# A nanobody against a Bacteroidota Fic family protein

The surface this nanobody covers takes in the target's N-terminus, a histidine-bearing loop, an arginine-rich helix start and a neighbouring helical face with exposed hydrophobic side chains. The target is a Fic family protein from Bacteroidota, possibly just one domain of it.

Target sequence: MFPAARFLQVSMIEFENEILNNLLDKYEKFDSVFLTDIARVHAELLYIHPFREGNGRTARLLLNLMLRKNGWEILDFTKMNEELFEKYIFAVQSASMKNYQPMIEVIELLL

Starting nanobody: QVQLVESGGGLVQPGRSLRLSCAASGYSLSDEIMAWYRQAPGKQRELVASINSSGITSYADSVKGRFTISRDNGKNTVYLQMNSLKPEDTAVYYCNVLNWPYWGQGTQVTVSS

This is the structural model for those sequences.
Amino acid sequence: MFPAARFLQVSMIEFENEILNNLLDKYEKFDSVFLTDIARVHAELLYIHPFREGNGRTARLLLNLMLRKNGWEILDFTKMNEELFEKYIFAVQSASMKNYQPMIEVIELLL
Amino acid sequence: QVQLVESGGGLVQPGRSLRLSCAASGYSLSDEIMAWYRQAPGKQRELVASINSSGITSYADSVKGRFTISRDNGKNTVYLQMNSLKPEDTAVYYCNVLNWPYWGQGTQVTVSS
Repeated sequence: MFPAARFLQVSMIEFENEILNNLLDKYEKFDSVFLTDIARVHAELLYIHPFREGNGRTARLLLNLMLRKNGWEILDFTKMNEELFEKYIFAVQSASMKNYQPMIEVIELLL
Repeated sequence: QVQLVESGGGLVQPGRSLRLSCAASGYSLSDEIMAWYRQAPGKQRELVASINSSGITSYADSVKGRFTISRDNGKNTVYLQMNSLKPEDTAVYYCNVLNWPYWGQGTQVTVSS
């Protein structure tokens, strides 16, 4: 079930090259560019699942670190309820098809 | 090394219940969003139920009120309680981490007179 080590290596190289290396050193505005980039990082890390445990926590931590690094408040995950969870499920599925707008909406609701 | 193994399927009459189990080895489920999917012959695999690490759940409309997903992190296991089964629930049921592309063999559920 869990990907073979060779698949993970290729997926992490692609994540680095296509997403991490294309991030800005600093984001001056809280806008769609910033929101799209943090949504992509969050969703793609969850998809790759590079660790034996803590992938969800790591993906959430990285999202909040990107927010804090650029001077913004971190997300309040205590707001998660059944309605927002349904939106999050849809957002994760949409991100697998490279549509990050649902994830941006979820991020905005958790601010 | 890492396995998710589904069990508990079978042949049952309409209106009866089954409880599916999904046991993981080599991987901790405690921080995962876990999900049950099903695939009927000739159809695409569909998401049936999801549960996050805090126990918040979500269900497809077709099973809402009849199916209950739950988890026991101490046993590294996820469950699907299926009540009031209907012939249209007939499918192979799979558990997985939400949106992961790698699948086990699943467990067959057949609801028939």

All structures and effects on binding here are computed predictions, not measurements. Numbering runs sequentially along each chain, without an antibody numbering scheme. Mutations are always in the binder, and each variant is compared with the parent sequence, the best design up to that point.

## The CDR1 and CDR2 side of the interface

Is E32V+N52F+S58K likely to make the binder stickier toward the target?

Result: No, likely much less sticky. In the parent sequence, E32 of CDR1 hydrogen-bonds to target H49, while N52 and S58 of CDR2 lie against target F85. Valine cannot make that bond, and the other replacements add bulk. The variant has no reliable pose, and no single mutation can be blamed.

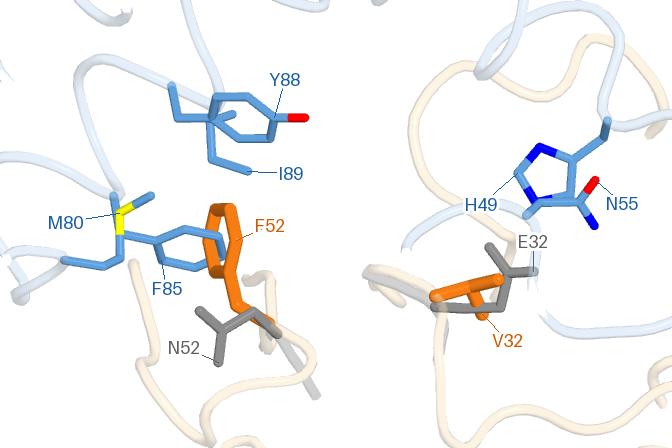
E32V and N52F laid onto the parent's pose near target H49, N55 and F85, with old side chains gray, new ones orange and target residues blue. Dashes in these pictures mark polar contacts in a single prediction; the text counts only contacts that most of the models share.

Should we prioritize I33L+S50K+N52D when choosing which binders to make?

Result: No, predicted binding falls sharply. I33 of CDR1 packs against target F85 and Y88, and S50 and N52 of CDR2 also meet F85. Placing charges against this hydrophobic patch may be costly, but the docking becomes too uncertain to tell.

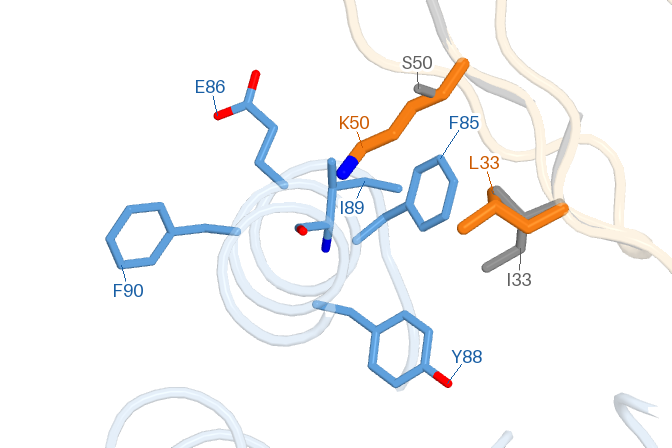
I33L and S50K laid onto the parent's pose near target F85, Y88 and I89.

## Around the histidine loop and the helices beside it

If Y27F+N99G+Y102F were made, would it lose grip on the target?

Result: No, its predicted grip stays about the same, and we keep the parent sequence. In CDR1, F27 still touches target H49 and R52 but loses tyrosine's hydrogen bonds to H49 and N55 and its contact with F2. In CDR3, G99 gives up a hydrogen bond to the target V92 backbone, and F102 retains target F7 but leaves M1 and P3. These contacts may be dispensable, or the effects may cancel.

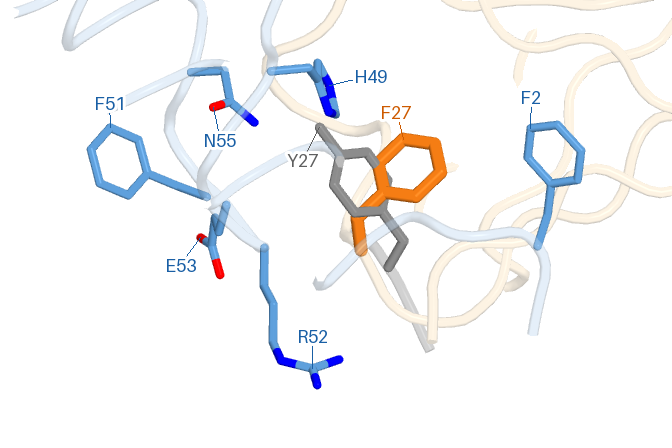
Y27F beside target F2, H49, R52 and N55.

Does Y27L sacrifice binding strength?

Result: No, predicted strength improves, and this becomes the parent sequence. Leucine keeps the packing against target H49 and R52 without tyrosine's hydrogen bonds. Nearby, binder S28 now touches target E53, and binder E32 hydrogen-bonds to target N55. A smaller side chain may let CDR1 settle more closely against this loop.

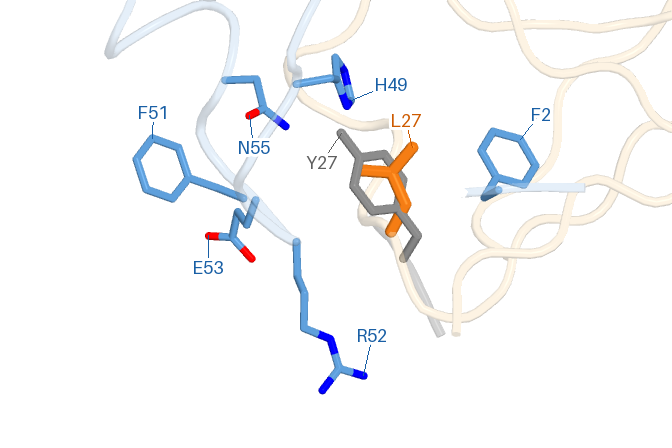
Y27L beside target H49, R52, E53 and N55.

How does L98M compare: better binder, worse binder, or equivalent?

Result: A worse binder, by prediction. L98 in CDR3 rests on target I89 and V92, whereas methionine reaches only I89. Both are hydrophobic, so leucine's branched shape probably matters.

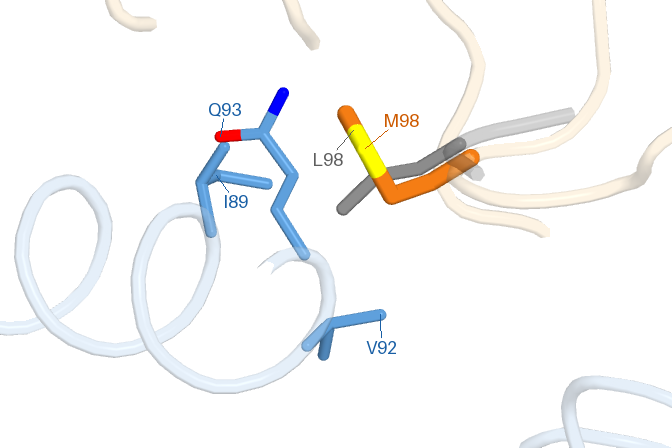
L98M beside target I89, V92 and Q93.

Is D31Q likely to make the binder stickier?

Result: No, likely far less sticky. D31 in CDR1 forms salt bridges with target R57 and R60 and hydrogen-bonds to the backbone of G56 and R57. A short carboxylate suits a helix start, where backbone NH groups lack partners. Longer, neutral glutamine merely touches R57, and other CDR1 hydrogen bonds to target R52 and N55 disappear.

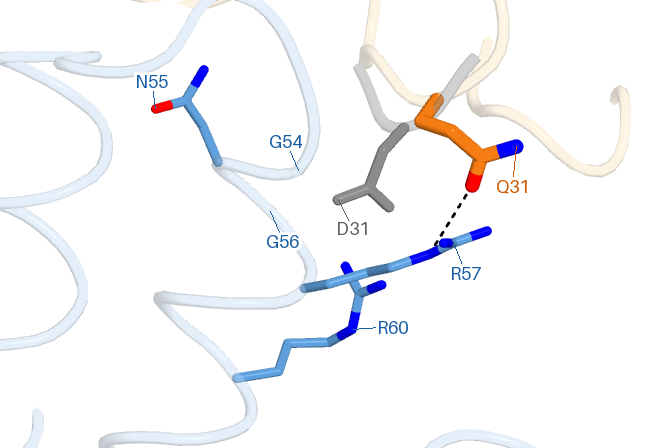
D31Q beside target G56, R57 and R60.

Should we prioritize E32H?

Result: No, predicted binding drops steeply. Like glutamate, histidine hydrogen-bonds to target H49 and N55 and packs against H49, so the contacts do not explain the drop. The lost negative charge near the target's arginines is one possibility.

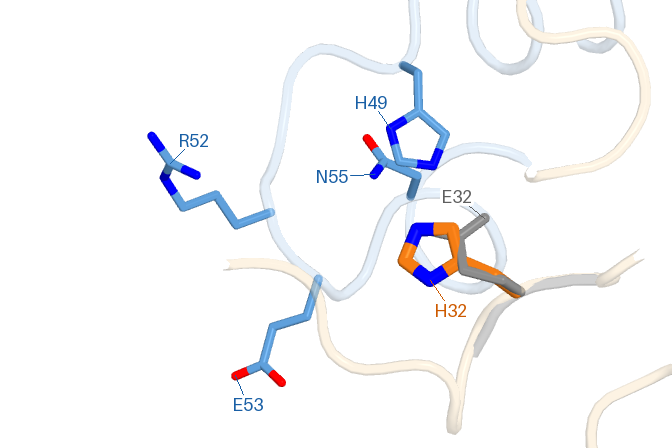
E32H beside target H49, R52 and N55.

## The helical face and the target's N-terminus

Would N52K loosen the binder's grip?

Result: Yes, its predicted grip loosens greatly, and no dependable pose emerges. N52 sits against target F85, where a long, charged lysine may be hard to accommodate. Here a change at 52 is enough by itself to do the damage.

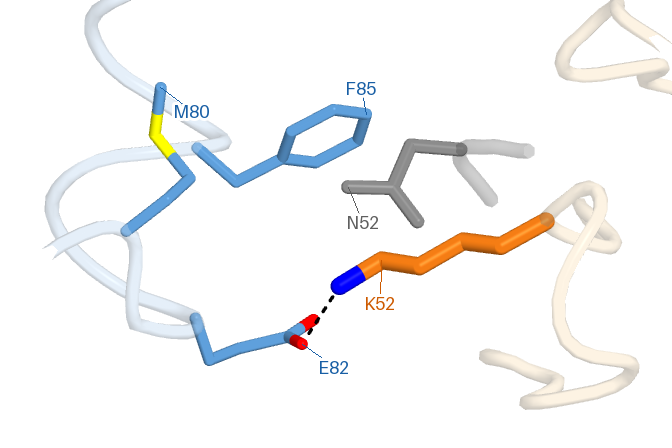
N52K near target M80, E82 and F85.

Does S50A+S58N+W100P sacrifice binding strength?

Result: No, computed strength improves, and all three mutations enter the parent sequence. In CDR2, A50 stays against target F85 without a hydroxyl, while N58 extends its position's reach from F85 to E86 and I89. In CDR3, W100 covers target F2, P3 and H49, but proline only grazes Y47. Binder Q1 gains a hydrogen bond to the target F2 backbone. Broader CDR2 packing or a stiffer CDR3 could help, though we cannot separate their contributions.

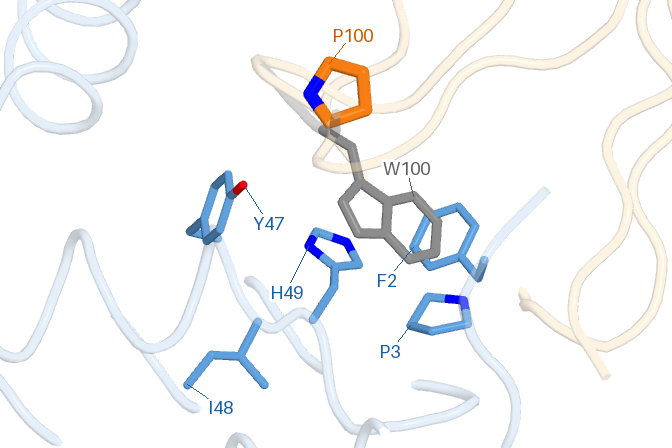
W100P beside target F2, P3, Y47 and H49.

Is Y102L a better binder, a worse one, or equivalent?

Result: Equivalent in the prediction, and not carried forward. Leucine at this CDR3 position keeps tyrosine's contacts with target F2 and P3 and adds M1, while binder Q1 loses its hydrogen bond. The target's N-terminus apparently does not require an aromatic partner here.

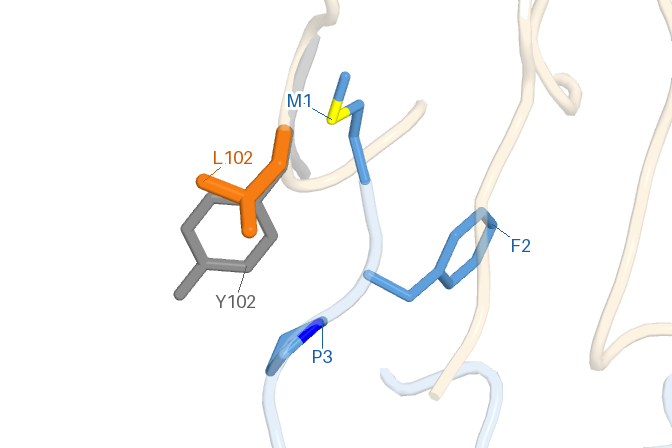
Y102L beside target M1, F2 and P3.

Is T57K+L98F+N99S likely to make the binder stickier?

Result: No, likely much less sticky. Position 57 in CDR2 hardly meets the target with either side chain. F98 keeps target I89 and V92 and adds Q93, while S99 trades packing on target V92 for a backbone hydrogen bond to H49. Elsewhere, binder Q1 and V2 lose target F2, and binder E32 loses its bond to target N55. A bulkier 98 might shift the binder, but its effect is not isolated.

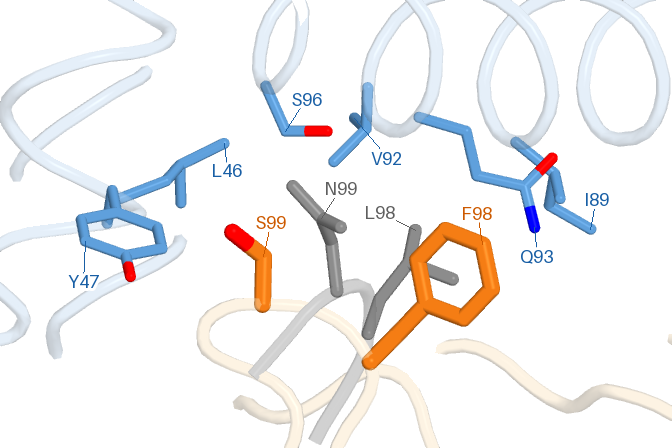
L98F and N99S near target I89, V92 and Q93.

Should we prioritize N58Y?

Result: There is no particular reason to, as predicted binding is about unchanged. Tyrosine touches the same target residues as asparagine, F85, E86 and I89, so the ring fits without evident benefit. N58 stays.

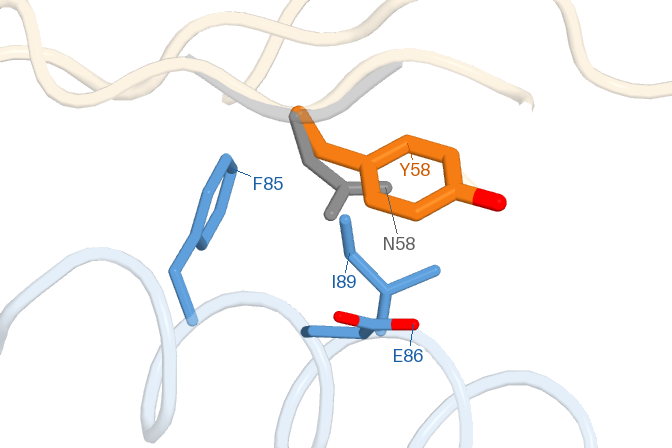
N58Y beside target F85, E86 and I89.

If N52M were made, would it lose grip?

Result: Yes, its modelled grip loosens a great deal. Methionine keeps target F85 and adds M80, and new contacts form with target Q93 and H49. Yet binder Q1 and E32 lose their hydrogen bonds to target F2 and N55, respectively. Taken with lysine, this suggests that a long side chain at 52 disturbs the fit, charged or not.

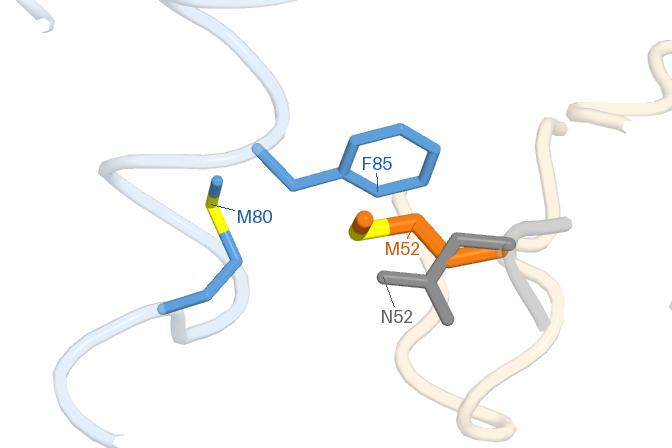
N52M beside target M80 and F85.

Does N58H sacrifice binding strength?

Result: No, predicted strength is preserved, with no gain to carry forward. Histidine also lies against target F85, E86 and I89. This position seems to have room for neutral side chains of varied shape.

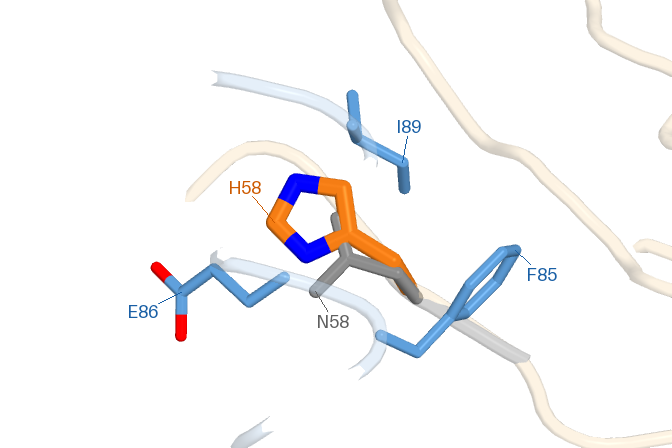
N58H beside target F85, E86 and I89.

## Where CDR1 and CDR3 meet the target

How does D31G compare: better, worse, or equivalent?

Result: A far worse binder, by prediction. Glycine makes no lasting target contact, giving up the salt bridges to R57 and R60 and the backbone hydrogen bonds. Since removing the side chain hurts as well as lengthening it, the carboxylate itself probably matters.

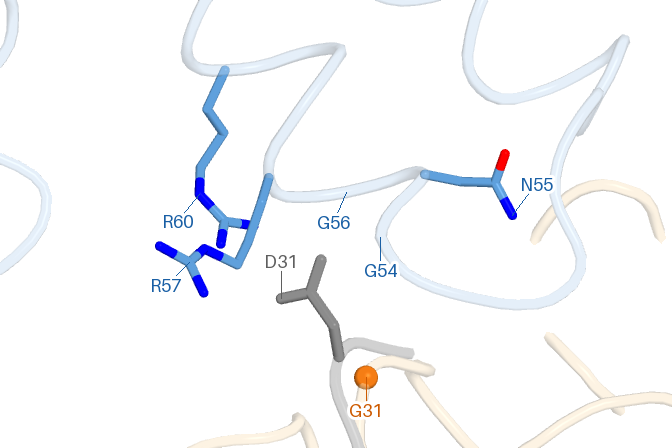
D31G beside target G56, R57 and R60.

Is D31K likely to make the binder stickier?

Result: No, likely far less sticky, with no trustworthy pose. Lysine puts a positive charge where aspartate pairs with target R57 and R60, so repulsion plausibly compounds the lost bonds.

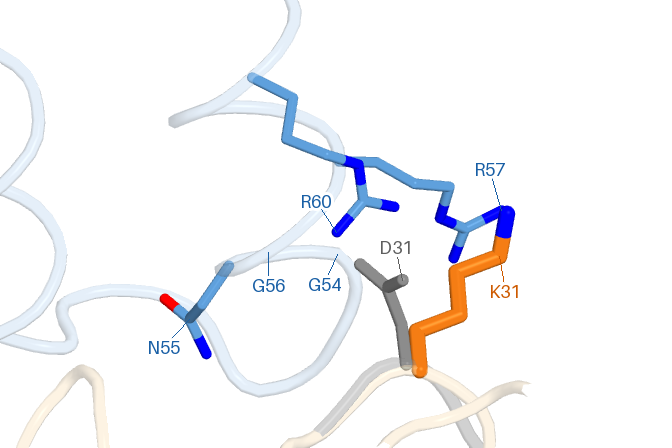
D31K laid onto the parent's pose near target G56, R57 and R60.

Should we prioritize L27Y+N58D+P101D?

Result: No, predicted binding falls a long way. Y27 touches target F2 and H49 as well as R52, but undoes an earlier favorable mutation. D58 keeps its packing while bringing a negative charge close to target E86. In CDR3, D101 replaces proline's packing on target Y47 with a hydrogen bond. Repulsion is a reasonable suspect, though any of these mutations could contribute.

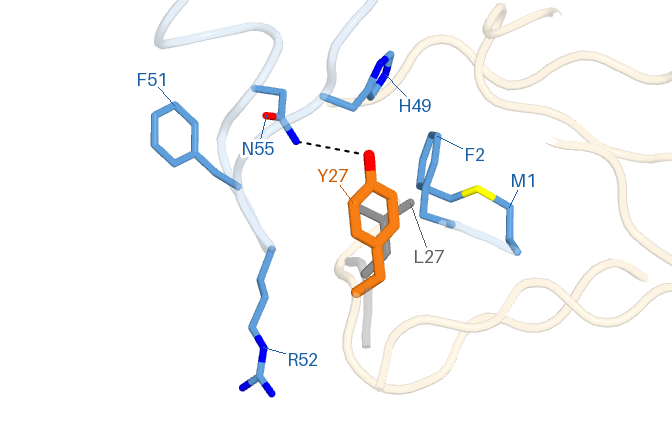
L27Y beside target F2, H49 and R52.

Would N99G loosen the binder's grip?

Result: No, its predicted grip tightens, and it becomes the parent sequence. Asparagine packs on target V92, whereas glycine only brushes L46, Y47 and V92. However, binder L98 now reaches target Y88, and binder L27 regains target H49. Glycine may give its neighbours room to settle. The same mutation brought no net gain alongside Y27F+Y102F in an earlier parent, so context appears to matter.

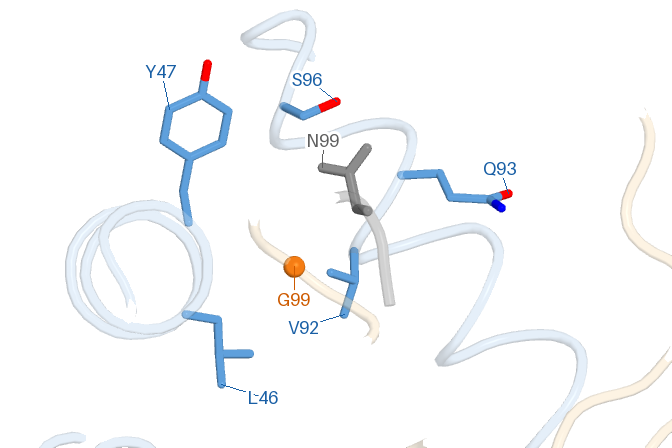
N99G beside target L46, Y47 and V92.

Does L27M+P100V+Y102F sacrifice binding strength?

Result: Yes, some predicted strength is lost. M27 keeps target R52 but loses H49, V100 keeps target H49 but loses F2, and F102 leaves target M1, F2 and P3 and scarcely touches I48. Binder L98 also loses target Y88, and binder E32 its bond to target N55. Packing thins in several places, with no single mutation identifiable as the cause.

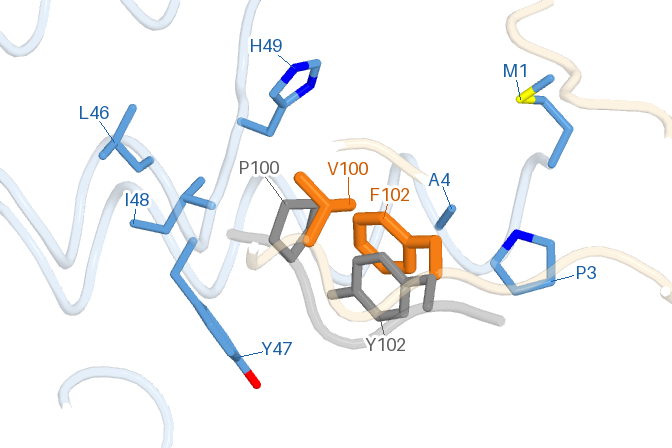
P100V and Y102F near target M1, P3, I48 and H49.

## The whole interface

The best design carries Y27L+S50A+S58N+N99G+W100P. It is predicted to bind far better than the starting nanobody, with a confidently modelled interface.

Final sequence: QVQLVESGGGLVQPGRSLRLSCAASGLSLSDEIMAWYRQAPGKQRELVAAINSSGITNYADSVKGRFTISRDNGKNTVYLQMNSLKPEDTAVYYCNVLGPPYWGQGTQVTVSS

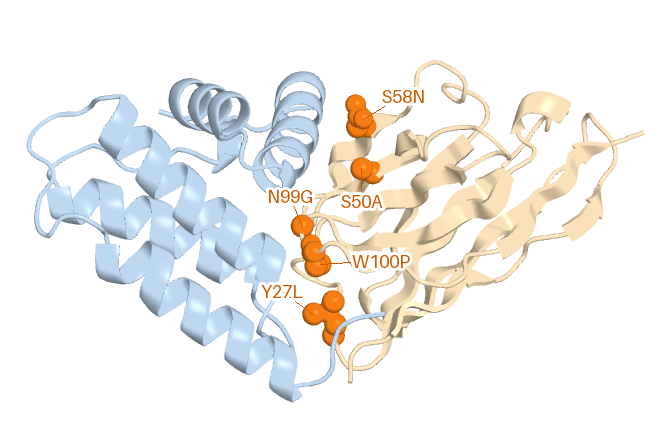
The final complex, with the target pale blue, the binder pale orange and side chains that differ from the start as orange spheres.

What does this target want from a binder? In CDR1, the predictions favor aspartate at 31, facing target R57, R60 and the helix-start backbone, and glutamate at 32, bonding to target H49 and N55. At 27 they prefer leucine to tyrosine.

On the helical face of target F85, Y88, I89 and V92, they favor compact asparagine at binder 52 and branched leucine at 98, with binder I33 and I56 also packing on F85. Binder 58 accepts asparagine, histidine or tyrosine, and 102 accepts tyrosine or leucine against the target's N-terminus. Glycine is favored at 99 in the final context, while A50, N58 and P100 are supported only as a group.

The predictions argue against losing the acid at 31 or 32, lengthening 52, or putting methionine at 98. More tentatively, they discourage charges against target F85 and an acid beside target E86. Extra contacts at a mutated residue are a poor guide by themselves, and the favored designs tend to use smaller side chains that appear to let their neighbours fit.